Single replacements in a nanobody against a DUF3108 protein

The target was a DUF3108 domain-containing protein from Gammaproteobacteria, or possibly one domain of it.

Target sequence: MSTSSRAIICILTLVLVSFSEAQTPPQYSLDYQANANGITAKANRSLILQDDQTLHLNNTLEASLGGHLVTRIEQNSIFEITDNQLRPTIYSYQQTGLAQETQTINYNWGALVAISVENEKRWRIELSSSTFDQLSHQAALQQALINGTPNLEFPVIDEDEIETYRYRAINEEVINTPLGAFNATAVERVRNDEGRSTVFWLANDWQFVLIRMEQTDSGLTIVLELNEGTVEGTAMVPLN

Starting nanobody, numbered sequentially rather than by an antibody scheme: EVQLVESGGGLVQAGGSLRLSCVASGITKFAEMMAWYRQPPGNERDWVATIFGDEKIAADSVKGRFTVSRDNAKNTLYLQMNSLEPEDTATYYCWDFNHKIWGQGTLVTVSS

Backbone model:
């Protein structure tokens, strides 16, 4: 009799969960712009499901100061969804201009090892059951918001170690972008380093795709805002 | 650690000139890309001018009046400010794009 409540709870939980499959992340292509304090930036972000069932997340940024291109950044993450978990397989980062930097991470989930390479430096990192790269953890954040998950923590390989990236939802609001107004959830990155801040605005009505990002580093603030985009092949339309 | 120290600020009448300096220390090589920013009282920092190699770029608001230059042998960045206007009143900062550091700033006050 006393064990029946635990068995009933487990049975009910199993019934509710066992018939709910993890959904494939939405495909999208999003273009952003920034223009403040002498900084002009163009960015693109896309998530595409490939024929081999891998997901390709690409992020590009070109930043100019006073009309001169000062840096270009390109990030790529290839990942798959296995057992309701996002598992990156390859991550790459390339920066030119202000700095010359390359990073790659190759994940071997069978051996629970990743090989991280930055320029000429190479590291072997032991994987846990949930480990992301600097780009794919943002896809995991998006999925967590779609699912209504209250705590947002993601183990991320950062050069030579795994660092837990932590986020907090701070409000819901209507924001204005160059494309128009959208309902959004604002999410900030929680850091001990007060010299940097990052806030994402994710569109509630468009499966929480990123529509605005504000980043402050060393007293400089850049705001990227959605200029146009598609989600699941549908052009994004602002609120009336 | 790397430090940037600005100097040359002060009080000047409209139409006057000032030359600001920024000295880098704690590094063996001055960053190739350096900039001047300014912060007017109660406002955010605004970009003023950038030097990248031999190229010099200035914000439209100061173009033709302000000139950025550098002396690599002295690890020093300069801002020559001519035809100063009251709107140029601000704390001026140099910025190192490689080390991502600011100096402490030098105050420029332009009186009418």
């Amino acid at each position: 009799m006393s064990t029946s409540s635990r068995a009933i709870i487990c049975i009910l939980t199993l019934v509710l969960v066992s018939f709910s499959e993890a959904q494939t992340p939405p495909q999208y292509s999003l273009d952003y712009q920034a223009n403040a304090n002498g900084i002009t930036a163009k960015a693109n972000r896309s998530l595409i499901l490939q024929d081999d069932q891998t997901l390709h997340l690409n992020n590009t940024l070109e930043a100019s100061l006073g009309g001169h291109l000062v840096t270009r950044i390109e990030q790529n993450s290839i990942f798959e969804i296995t057992d309701n978990q996002l598992r990156p397989t390859i991550y790459s980062y390339q920066q030119t201009g202000l700095a010359q930097e390359t990073q790659t991470i190759n994940y071997n989930w069978g051996a629970l090892v990743a090989i991280s390479v930055e320029n000429e430096k190479r590291w072997r990192i032991e994987l846990s059951s949930s480990t992301f790269d600097q780009l794919s953890h943002q896809a995991a954040l998006q999925q967590a918001l779609i699912n209504g998950t209250p705590n947002l923590e993601f183990p991320v390989i950062d050069e030579d170690e795994i660092e837990t990236y932590r986020y907090r939802a701070i409000n819901e609001e209507v924001i204005n972008t160059p494309l128009g107004a959208f309902n959004a959830t604002a999410v900030e990155r929680v850091r001990n380093d007060e010299g940097r801040s990052t806030v994402f605005w994710l569109a509630n009505d468009w499966q929480f795709v990123l529509i605005r990002m504000e980043q402050t580093d060393s007293g400089l603030t850049i705001v990227l805002e959605l200029n146009e985009g598609t989600v699941e092949g549908t052009a994004m339309v602002p609120l009336n | 650690e790397v430090q940037l120290v600005e100097s040359g600020g002060g009080l000047v009448q409209a139409g006057g000139s000032l030359r600001l300096s920024c000295v880098a220390s704690g590094i063996t090589k001055f960053a190739e890309m350096m900039a001047w920013y300014r912060q007017p009282p109660g406002n955010e920092r605004d970009w003023v001018a950038t030097i990248f190699g031999d190229e010099k770029i200035a914000a439209d608001s100061v173009k033709g009046r302000f000139t950025v230059s550098r002396d690599n042998a002295k690890n020093t960045l300069y801002l020559q400010m001519n035809s100063l206007e009251p709107e140029d009143t601000a704390t001026y900062y140099c910025w190192d794009f490689n080390h991502k550091i600011w100096g402490q700033g030098t105050l420029v006050t332009v009186s009418s």

All structures, and all verdicts on whether binding rose, fell or held steady, were computed rather than measured.

1. Ile57Leu, in the nanobody's CDR2, scored below the starting design, which remained the template for further changes. Ile57 had only grazed the target's Leu65 and Gly66, and the leucine variant could not be placed reliably on the target. Leucine is the same size but branches farther from the backbone, so shape may have mattered, although such faint contacts do not explain the loss.

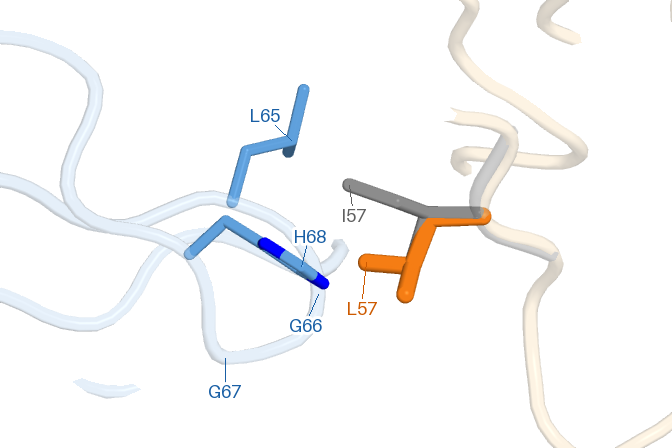
Ile57Leu laid onto the earlier pose near target Leu65, Gly66, Gly67 and His68, with the old side chain gray, the new one orange and target residues blue. Dashes in these pictures mark polar contacts in a single prediction; the text goes by what most predictions agree on, which may be fewer bonds.

2. With Phe97Arg in CDR3, the variant scored below the template. The phenyl ring had rested against the target's Leu98, whereas arginine left the binding geometry uncertain. A flexible, charged side chain was probably a poor partner for that nonpolar surface.

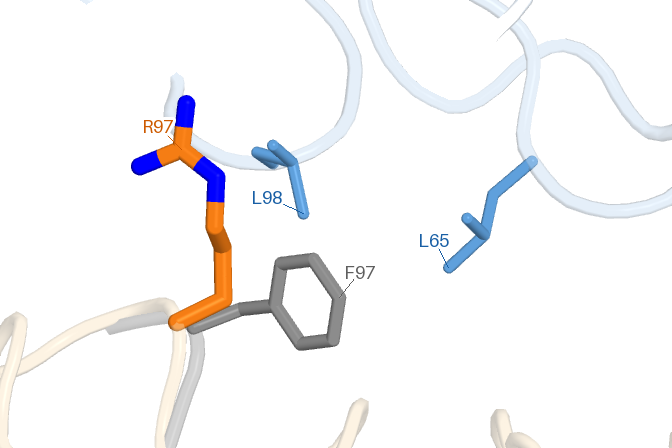
Phe97Arg laid onto the earlier pose, with target Leu65 and Leu98.

3. Phe97Tyr, at the same position, scored above the template and was carried forward. Where phenylalanine had touched the target's Leu98, tyrosine lay against Ile39 on a target strand. Keeping an aromatic ring while finding a different hydrophobic partner may have improved the fit. No hydrogen bond to the target appeared for the added hydroxyl.

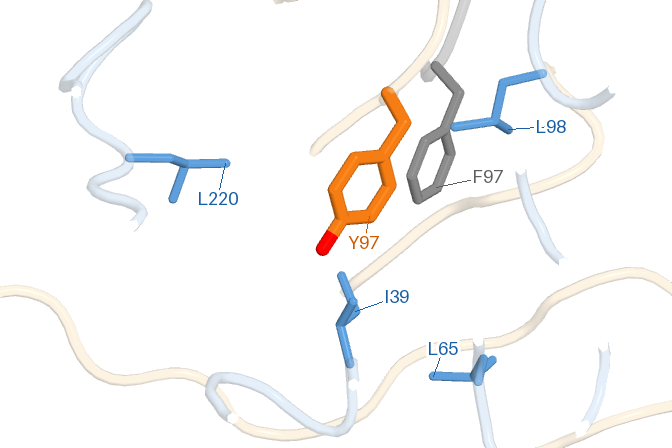
Phe97Tyr among target Ile39, Leu65, Leu98 and Leu220.

4. The CDR1 replacement Met33Thr scored far below the new template. Methionine had reached three hydrophobic target residues, Ile39, Val70 and Leu98, and no dependable complex emerged with threonine. A short, partly polar side chain presumably could not span that cluster.

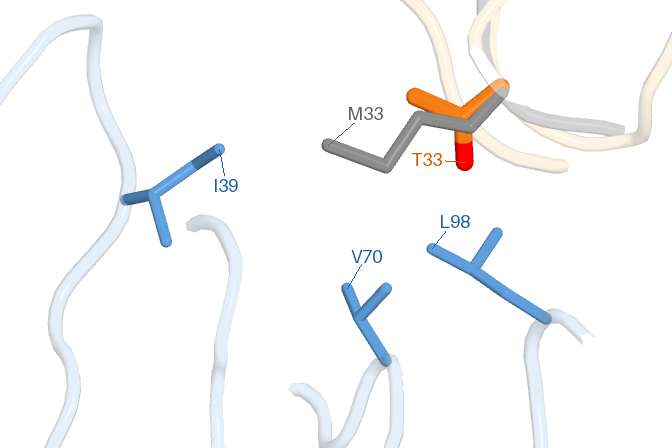
Met33Thr superimposed on the earlier pose, beside target Ile39, Val70 and Leu98.

5. Thr50Gly, in CDR2, also came in far below the template. Threonine had sat against the target's Leu65, while the glycine variant had no clear placement. Removing the side chain probably left a gap, and glycine's backbone freedom may have loosened this part of the nanobody.

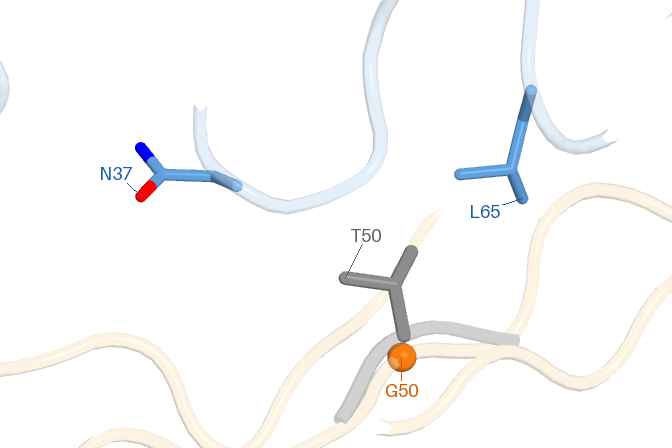
Thr50Gly laid onto the earlier pose, with target Asn37 and Leu65.

6. A variant carrying Lys100Arg in CDR3 scored below the template. Lysine had formed a salt bridge with the target's Asp217, but with arginine the model was too uncertain to assign contacts. Both residues are positively charged, so charge alone seemed insufficient. Arginine's longer reach and broad, flat tip may have suited the site less well.

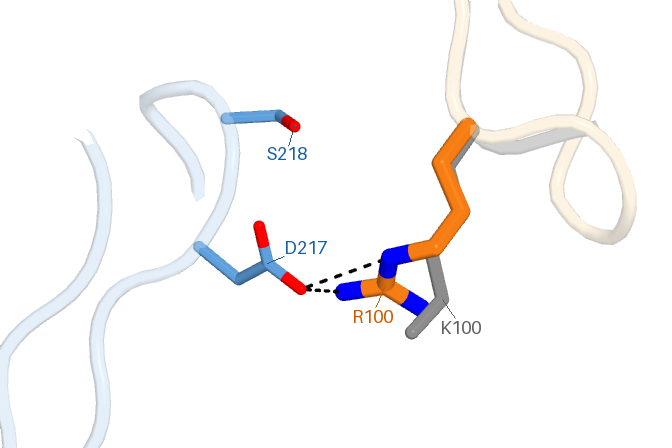
Lys100Arg beside target Asp217 and Ser218.

7. Glu55Val, in CDR2, scored far above the template and joined Tyr97 in the design. Glutamate had both touched and hydrogen-bonded to the target's His68. Valine gave up the bond, stayed against His68 and added contact with the target's Leu65, while the nanobody's Ile57 settled against target Gly66. Better nonpolar packing around Leu65 apparently outweighed the lost bond. Removing a charge, which is costly to shield from water, may also have helped.

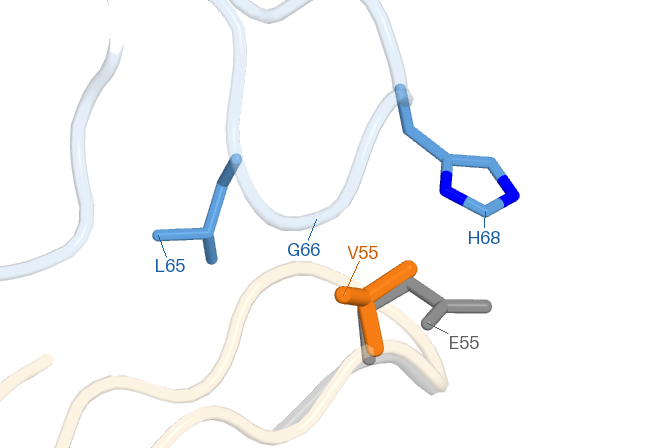
Glu55Val with target Leu65, Gly66 and His68.

8. Back in CDR3, Lys100Leu scored below the updated template. The salt bridge to the target's Asp217 disappeared, and leucine only brushed that residue and neighboring Ser218. A hydrocarbon side chain cannot pair with a carboxylate, and here it seemed to gain too little packing to compensate.

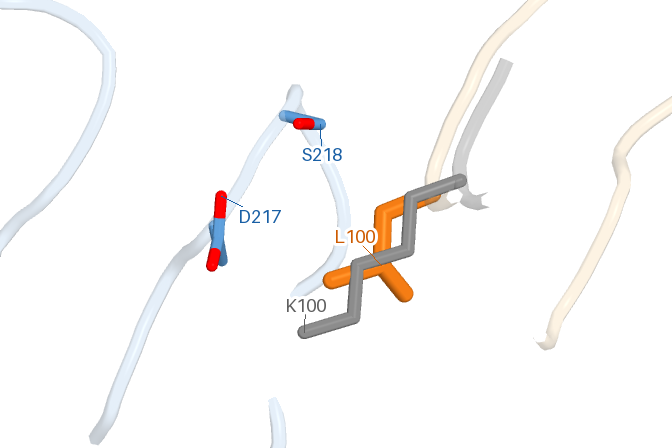
Lys100Leu near target Asp217 and Ser218.

9. Tyr97Ser dropped the design far below the template. The CDR3 tyrosine had covered the target's Ile39, and the serine variant gave no trustworthy binding arrangement. Serine retains a hydroxyl but lacks the ring, which suggested that tyrosine's bulk and reach were important.

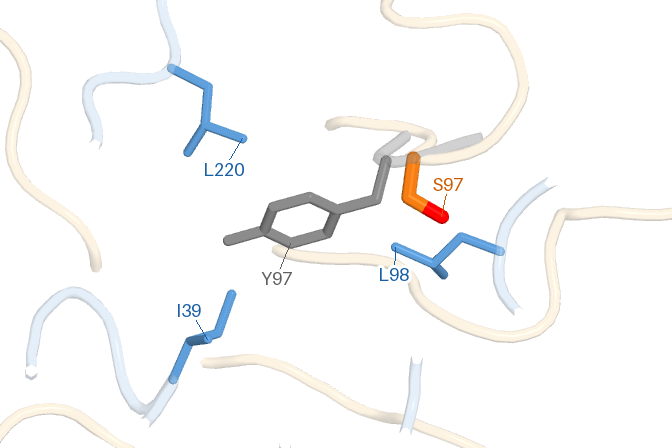
Tyr97Ser with target Ile39, Leu98 and Leu220.

10. The Tyr97Asn variant likewise scored far below the template. Its position on the target was unresolved, so no substitute for the ring's contact with target Ile39 could be identified. Asparagine is larger than serine but offers little nonpolar surface. Together with the arginine and serine results, this pointed to a preference for an aromatic residue at position 97.

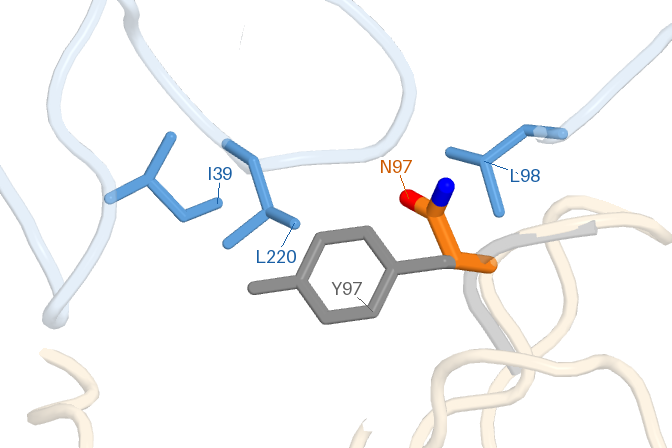
Tyr97Asn overlaid on the earlier pose, near target Ile39, Leu98 and Leu220.

11. In CDR2, Phe52Tyr scored above the template and was kept alongside Val55 and Tyr97. The ring still lay against the target's Leu65 and Val70, and the residue now also hydrogen-bonded to the backbone of target Leu69. The gain probably came from the hydroxyl finding a polar partner without disturbing the existing packing.

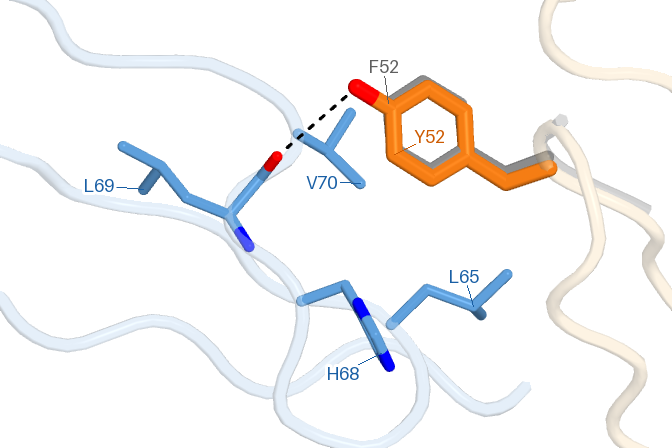
Phe52Tyr beside target Leu65, His68, Leu69 and Val70.

12. Met33Leu, in CDR1, scored far below this template. Leucine still met the target's Val70 and Leu98 but no longer reached Ile39. Elsewhere, the nanobody's Ile57 lost contact with target Gly66, and its Asn98 lost a hydrogen bond to the backbone of target Leu98. A new bond from the nanobody's Thr50 to the backbone of target Asn37 did not make up the difference. As with threonine, the likely problem was a shorter, branched side chain where methionine's length and flexibility had fitted.

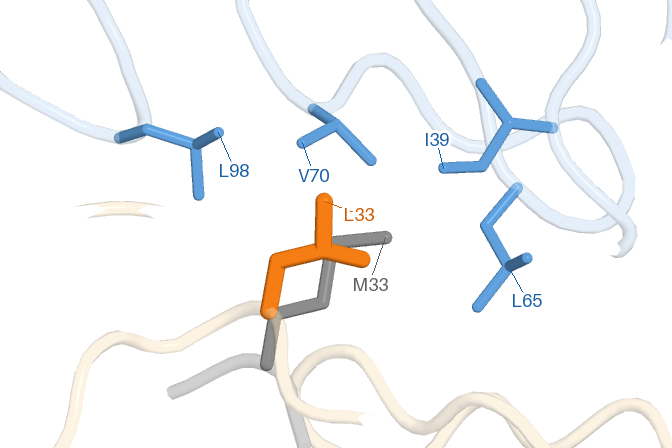
Met33Leu among target Ile39, Leu65, Val70 and Leu98.

13. With Val55Asn in CDR2, the design scored below the template. Asparagine stayed against the target's His68 but lost Leu65, and the nanobody's Ile57 came away from target Gly66. These were the contacts gained when valine replaced glutamate, which supported the idea that position 55 did better with a nonpolar side chain.

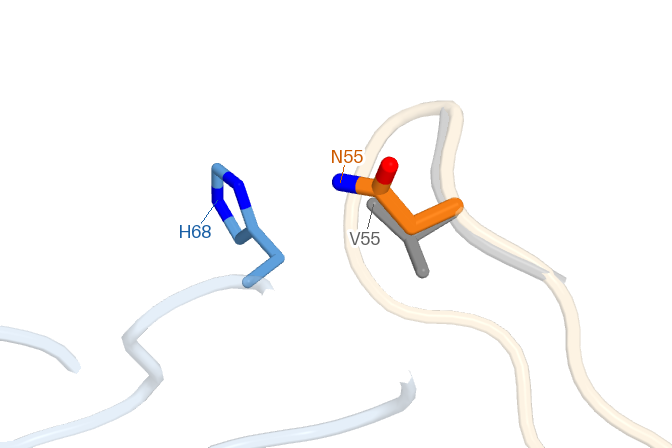
Val55Asn near target His68, with the old binder laid onto the new pose.

14. Lys56Ser, one residue along in CDR2, scored about level with the template and was not adopted. Neither side chain made a consistent contact with the target, which probably explained the tolerance. The nanobody's framework residue Tyr37 lost its packing against target Asn37, at no evident cost.

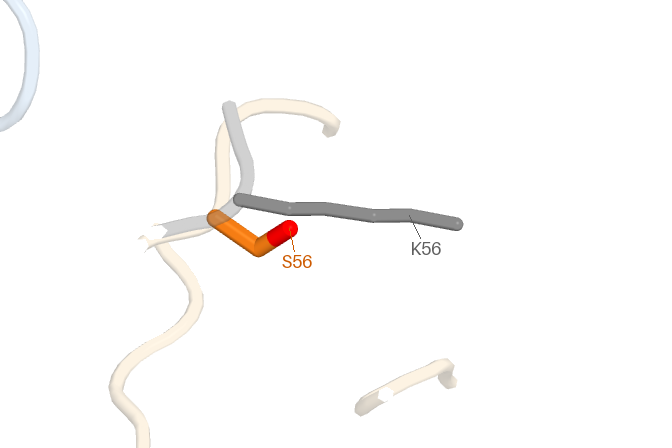
Lys56Ser, with no target residue close enough to be drawn.

15. Ile57Tyr, also in CDR2, scored below the template. Tyrosine preserved isoleucine's contacts with the target's Leu65 and Gly66 and extended to Gly38, but the nanobody's Tyr37 lost its hydrogen bond to target Asn37. The larger ring may have shifted the interface enough to cost more than it gained. Since leucine had also fallen short, isoleucine's particular shape seemed to suit this position.

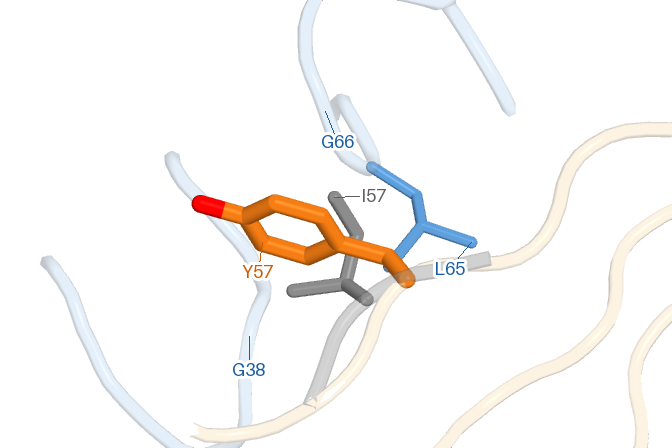
Ile57Tyr with target Gly38, Leu65 and Gly66.

The best design overall was variant 11, which combined Phe52Tyr, Glu55Val and Phe97Tyr. It scored far above the starting nanobody, and its interface was predicted with moderate confidence.

Final sequence: EVQLVESGGGLVQAGGSLRLSCVASGITKFAEMMAWYRQPPGNERDWVATIYGDVKIAADSVKGRFTVSRDNAKNTLYLQMNSLEPEDTATYYCWDYNHKIWGQGTLVTVSS

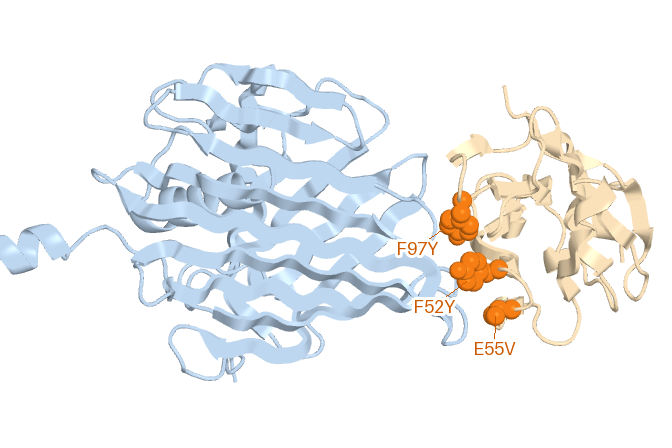
The whole final complex, with the target pale blue, the nanobody pale orange and the side chains changed by Phe52Tyr, Glu55Val and Phe97Tyr as orange spheres.

The predictions favored a binder that covered the target's hydrophobic Ile39, Leu65, Val70 and Leu98 with closely fitting side chains. On the nanobody, that meant a long, flexible methionine at 33 and an aromatic ring at 97, preferably tyrosine. Around the target's Leu65, it meant threonine at 50, a small nonpolar valine at 55, isoleucine at 57, and a tyrosine at 52 that could also bond to the target backbone. At position 100, lysine was the preferred partner for the target's Asp217.

Other nanobody residues supported the modelled interface but were never varied, so their preferences remained untested. Tyr37 and Trp47 met the target's Asn37 loop, Tyr37, Trp95 and Trp102 lay against target Leu220, and Asn98 and Trp102 bonded to the backbone of target Leu98 and Ser218, respectively.

The predictions weighed most heavily against shorter, branched residues at nanobody position 33, glycine at 50 and small polar residues at 97. They also disfavored glutamate or asparagine at 55, leucine or tyrosine at 57, arginine at 97, and arginine or leucine at 100. Similar chemistry did not guarantee a fit, and the favored replacements either added nonpolar contact or put a hydroxyl on a ring already at the interface.